Engineer: The nanobody covers a helical face of the lineage-specific thermal regulator protein, along with nearby loops and the N-terminal tail.
Target sequence: MPPSGDAPRVDVLPGTLEIIVLRVLATMGAQHAYGVAARIEQAADDAIRLNQGTLYPALVRLEQKGWIKGTWQTTENNREAKYYAITKAGTRGLAEQSEWWQRSAALVNRLLTDDAQ
Starting nanobody: QVQLVESGGGLVQAGGTLKLSCAASGSISSFGIMAWYRQAPGKQRELVASILADGDTKYADSVKGRFTISKDNAENTLYLRMNSLKPEDTAVYYCKATEYGDDGNYDYWGQGTQVTVSS

Backbone model:
Amino acid sequence: MPPSGDAPRVDVLPGTLEIIVLRVLATMGAQHAYGVAARIEQAADDAIRLNQGTLYPALVRLEQKGWIKGTWQTTENNREAKYYAITKAGTRGLAEQSEWWQRSAALVNRLLTDDAQ
Amino acid sequence: QVQLVESGGGLVQAGGTLKLSCAASGSISSFGIMAWYRQAPGKQRELVASILADGDTKYADSVKGRFTISKDNAENTLYLRMNSLKPEDTAVYYCKATEYGDDGNYDYWGQGTQVTVSS
């Protein structure tokens, strides 16, 4: 039974999940999908909940771009899991997308606050 | 279904130390994240600390440097060591664990343990 007063959930903005996944993999090293989801939820203080239906399409797109690489490994629980690692191309893509996002977010914030007169 | 049971709460003077335990009825190695929350009367529940399956931790600013979250997979137990306790730390402390699965994610909560810090 969860405690009362949970903070509102925040949806991940369209097109940003791939950047967030790359950042997680760059920071933590190789992870399976559940580890990526758990890290995102930890970083967001439980404001974001991710499941496989949201996360797997992003992983597929990143792998198709060659920005991450998946390999099958046996986990600590003797289960098979696909682990994803960021590639050199993914590291370059993350840097470019992060810079673009920072400029875009600054522009939007300016337009929503003082410059919207 | 996994049950979580907290223990180790009690009354302590300011500056004191407590160690909370959260015993699971099954393996904790399958949880992607475990956490301690607390709720004081009349306030919203707040995250105190969390730990990922791989051991990475995160703390609320109000407890950094004073509290330590840890777990023992062999004993299926999550811990919170609380040093330098303040009256503001008085709350019911809850254990939470999240299991990620193909058919959805499942949250498990304990019933809580009271921590009271007197001035």

Analyst: All structures and binding effects here are computed, not measured. Residues are numbered sequentially along each chain, not by an antibody scheme.

Engineer: What does S30Y do in CDR1?

Analyst: It underperforms the starting design in silico. Ser30 only grazes the target's Asn77, and with tyrosine no reliable pose emerges. The ring may be too bulky here.

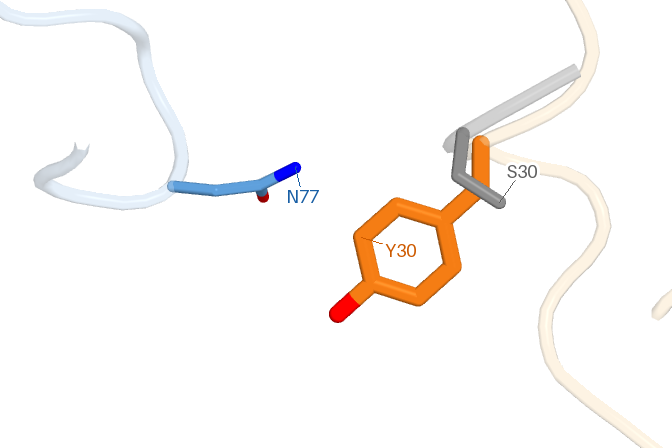
S30Y near the target's Asn77, with the old side chain gray, the new one orange and target residues blue. Throughout, dashed lines are the polar contacts of just the one model drawn; the discussion ignores those that don't recur across predictions.

Engineer: And D107G, in CDR3?

Analyst: That design is predicted to bind far more weakly. Asp107 forms a salt bridge with the target's Arg49, which glycine cannot do, and the pose becomes uncertain. The charge pair probably helps anchor the loop.

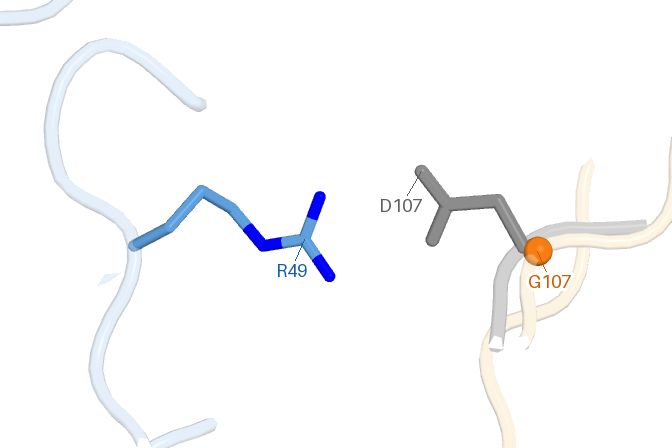
D107G overlaid on the earlier pose, with the target's Arg49.

Engineer: How does D54E/D102P fare?

Analyst: It outperforms the start in silico and becomes the working design. In CDR2, Glu54 brushes the target's Met28 and Gln31, much as aspartate did. In CDR3, Pro102 gives up Asp102's hydrogen bonds to the target's Tyr34, while Asp107 gains a salt bridge to Arg9. Proline may stiffen the loop, but neither change can be credited alone.

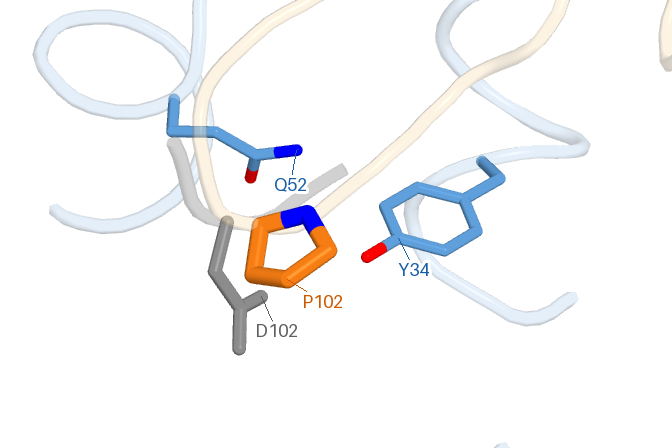
D102P beside the target's Tyr34 and Gln52.

Engineer: What about T98I/Y100M, both in CDR3?

Analyst: It falls far below the working design in silico, with no dependable pose. Tyr100 lies against the target's Tyr34, Ala37 and Ala38 and hydrogen-bonds to Glu41, whereas Thr98 hardly reaches Arg49. Losing the ring and hydroxyl is the likelier cause, though isoleucine may contribute.

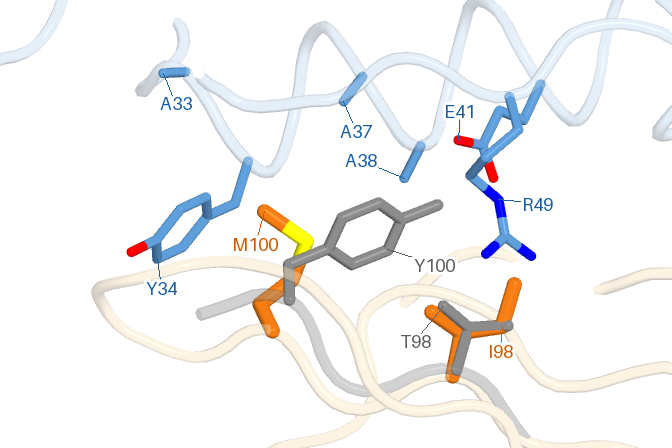
T98I/Y100M overlaid on the earlier pose, with target residues including Tyr34, Glu41 and Arg49.

Engineer: What comes of S50G/D107N?

Analyst: Predicted binding is much weaker, and the binder cannot be placed with confidence. Glycine removes the CDR2 hydroxyl that bonds to the target's Gln42. Asparagine keeps Asp107's shape but lacks the charge that pairs with Arg9 and Arg49. Either loss could matter.

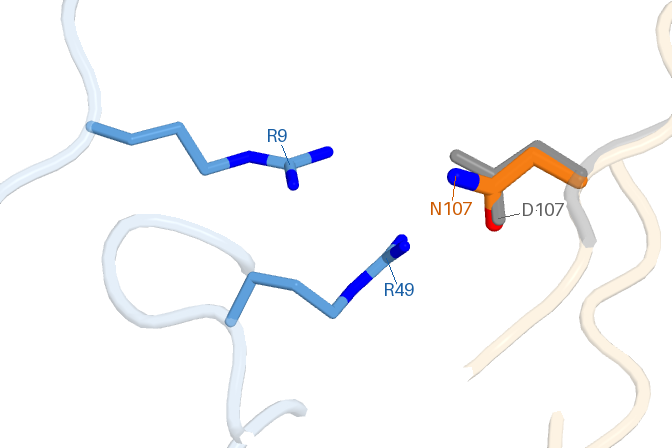
D107N overlaid on the earlier pose, with the target's Arg9 and Arg49.

Engineer: And Y100W/G101D?

Analyst: The pair underperforms in silico. Tryptophan still contacts the target's Tyr34 and Ala37 but shifts toward Ala33, Asn51 and Gln52, losing Ala38 and the Glu41 hydrogen bond. Asp101 only skims Gln52. The extra ring surface may not make up for the missing hydroxyl.

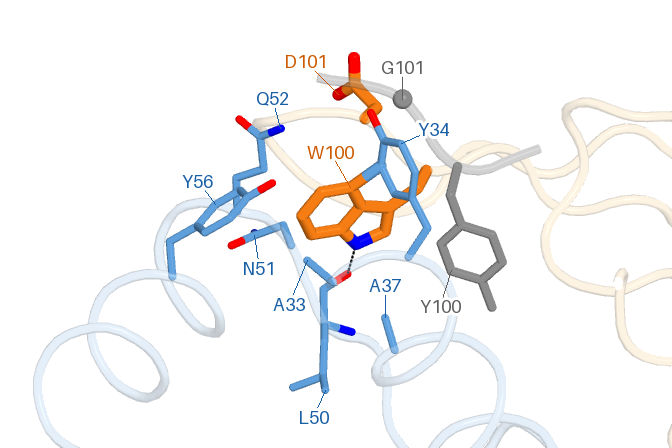
Y100W/G101D among target residues including Tyr34, Ala37 and Gln52.

Engineer: Where does I51K/N105F land?

Analyst: It is predicted to bind more weakly. Position 51 in CDR2 scarcely meets the target's Gln42 with either side chain. In CDR3, Phe105 rests on the target's Ala37, Leu50 and Asn51, but loses Asn105's hydrogen bond to the Leu50 backbone. That loss may be costly, or lysine may disturb the nanobody's own packing.

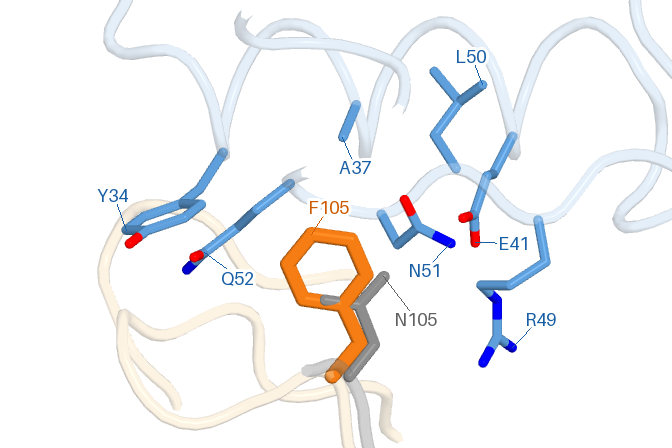
N105F with target residues including Ala37, Leu50 and Asn51.

Engineer: What does S50T do?

Analyst: It outperforms the working design in silico and is carried forward. Threonine keeps serine's hydrogen bond to the target's Gln42, and its methyl group may steady that geometry. The contacts don't establish why it helps, and some are lost elsewhere, including Asp107's bridge to Arg9.

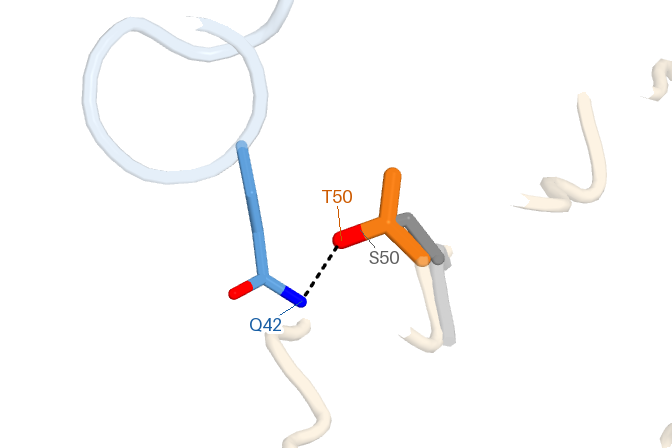
S50T next to the target's Gln42.

Engineer: How about Y100K?

Analyst: This design is predicted to bind far more weakly. Lysine still lies along the target's Tyr34, Ala37 and Ala38, and even forms a salt bridge with Glu41. However, it brings positive charge close to Arg49 and has no flat ring. Repulsion and poorer packing plausibly outweigh the new charge pair.

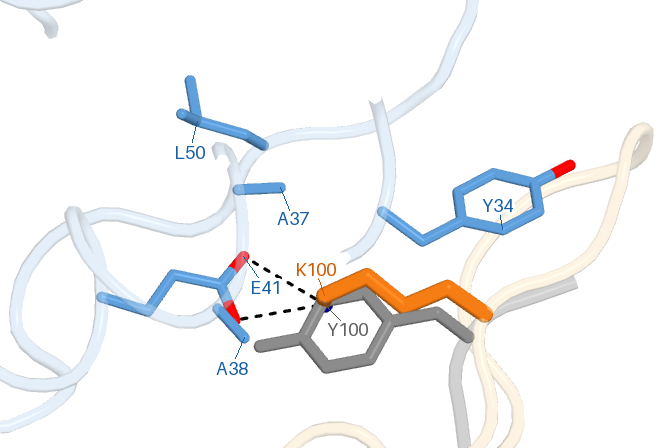
Y100K with target residues including Tyr34, Ala38 and Glu41.

Engineer: And D56M, in CDR2?

Analyst: Tighter binding is predicted, so it joins the working design. Methionine keeps the backbone hydrogen bond to the target's Gln42 and adds packing against Met28 and Arg39. The binder's Leu52 and Glu54 now settle against Met28 too. A flexible, nonpolar side chain seems to complete a small hydrophobic cluster.

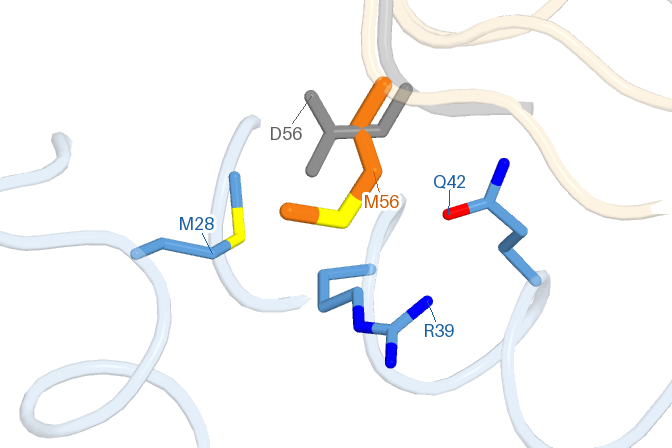
D56M with the target's Met28, Arg39 and Gln42.

Engineer: What happens with T50D/E54I?

Analyst: It underperforms badly in silico and yields no trustworthy pose. Thr50 both bonds to and presses against the target's Gln42, while Glu54 leans on Met28. Aspartate may bury a charge where a neutral hydroxyl fits, and branched isoleucine may lack glutamate's reach. Their effects cannot be separated.

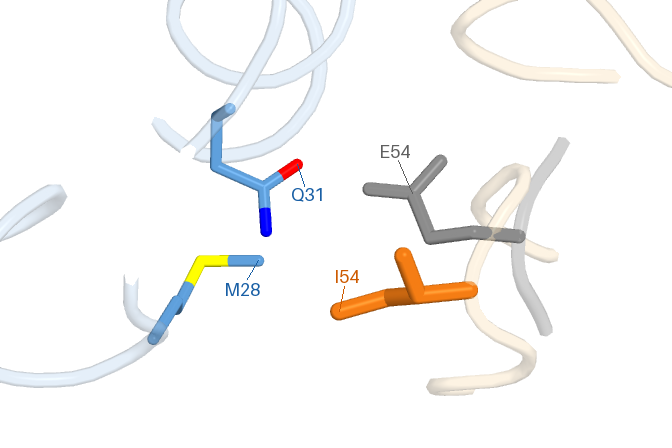
E54I near the target's Met28 and Gln31.

Engineer: And T57Y, also in CDR2?

Analyst: Binding is expected to be far weaker. Thr57 has only marginal contact with the target's Gln42, yet tyrosine leaves the pose unresolved. Contacts don't explain this, though a large ring could disturb its neighbors Met56 and Lys58.

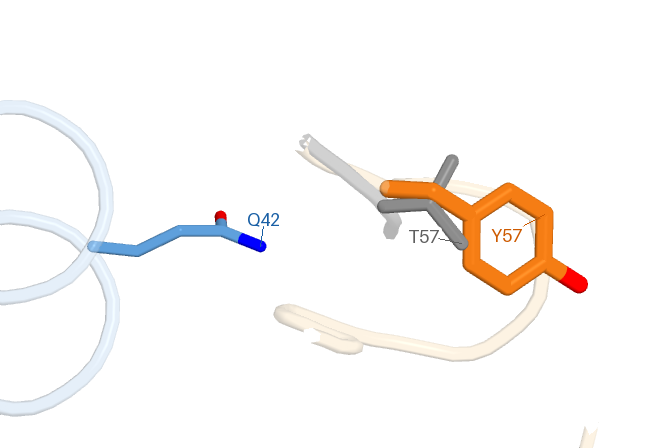
T57Y overlaid on the earlier pose, with the target's Gln42.

Engineer: How does Y100W/G101E compare?

Analyst: It underperforms the working design in silico. Tryptophan stays on the target's Tyr34 and reaches Tyr56, but leaves Ala37, Ala38 and Glu41. Glu101 also loses the backbone hydrogen bond that Gly101 makes to the target's Gln52 in the working design. Either shift could be responsible.

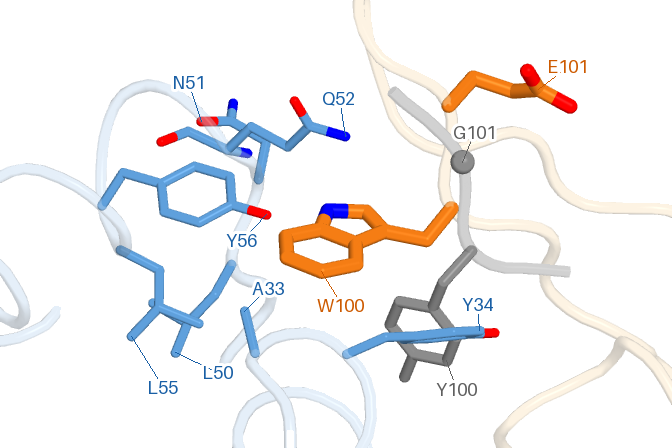
Y100W/G101E among target residues including Tyr34, Gln52 and Tyr56.

Engineer: What about G101R?

Analyst: Predicted binding is essentially unchanged, and the working design keeps glycine. Arginine preserves the backbone bond to the target's Gln52 and adds no new contact, so a long side chain appears to be tolerated without helping.

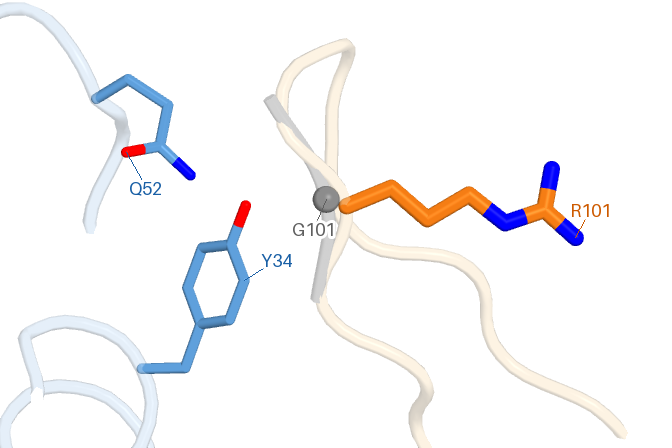
G101R beside the target's Tyr34 and Gln52.

Engineer: And G101D/D107Y?

Analyst: In silico, it underperforms by a wide margin. Asp101 loses the bond to the target's Gln52, and Tyr107 lies against Arg49 in place of the salt bridge. Together with D107G, this suggests that Arg49 needs an acidic partner, though Asp101 may share the blame.

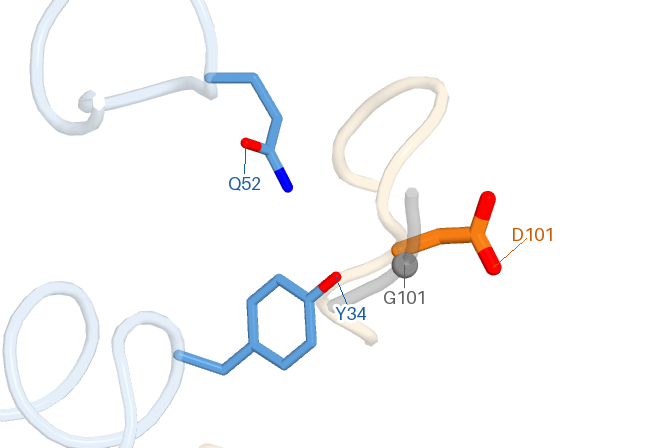
G101D beside the target's Tyr34 and Gln52.

Engineer: What does Y100S/G101P give?

Analyst: It is predicted to bind more weakly. Ser100 touches the target's Tyr34 and bonds to it through the backbone, but no longer reaches Ala37, Ala38 or Glu41. Pro101 drops the Gln52 hydrogen bond. Both losses may count.

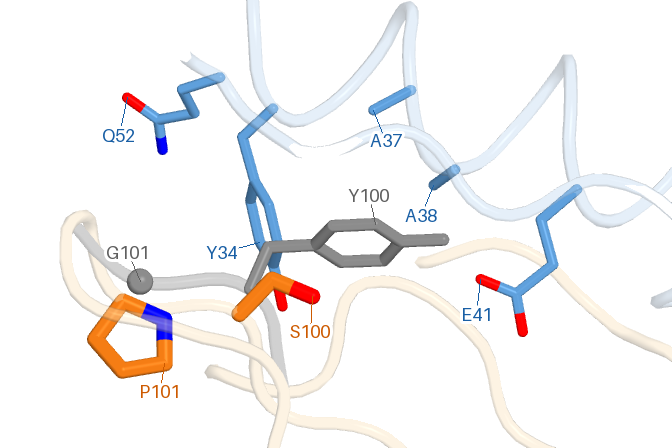
Y100S/G101P with target residues including Tyr34, Glu41 and Gln52.

Engineer: Which design is best overall?

Analyst: The one carrying S50T/D54E/D56M/D102P. It far outperforms the start in silico, although its modelled interface is only moderately confident.
Final sequence: QVQLVESGGGLVQAGGTLKLSCAASGSISSFGIMAWYRQAPGKQRELVATILAEGMTKYADSVKGRFTISKDNAENTLYLRMNSLKPEDTAVYYCKATEYGPDGNYDYWGQGTQVTVSS

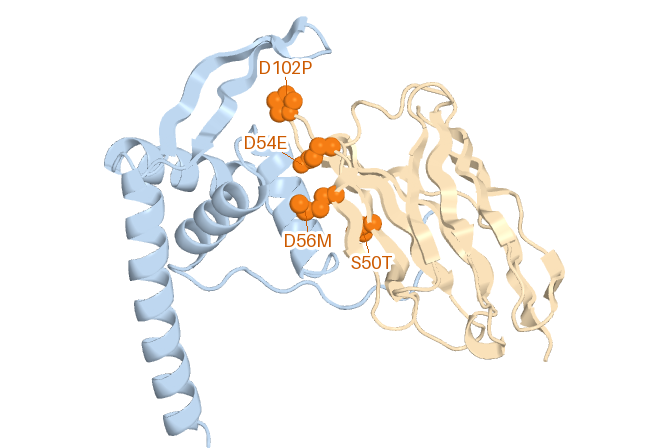
The final complex, with the target pale blue, the binder pale orange and the changed side chains as orange spheres.

Engineer: So what does this target want from a binder?

Analyst: In CDR3, the predictions favor tyrosine at 100, spanning the target's Tyr34, Ala37, Ala38 and Glu41, and aspartate at 107, facing Arg49. Position 101 does best when its backbone bonds to Gln52, as with glycine or arginine. In CDR2, they favor threonine at 50 against the target's Gln42, and methionine at 56 alongside Leu52, covering Met28 and Arg39. Glu54 and Pro102 are supported only as a pair.

The binder's Lys58 and Lys96 pair with the target's Asp45 and Asp46, and framework residues Arg45, Tyr94 and Trp109 hold its N-terminal tail, though none of these is varied. The predictions argue against removing the charge at 107, replacing Tyr100 even with a residue that offers a salt bridge, and putting tyrosine at 30 or 57, where slight contact does not mean freedom to change.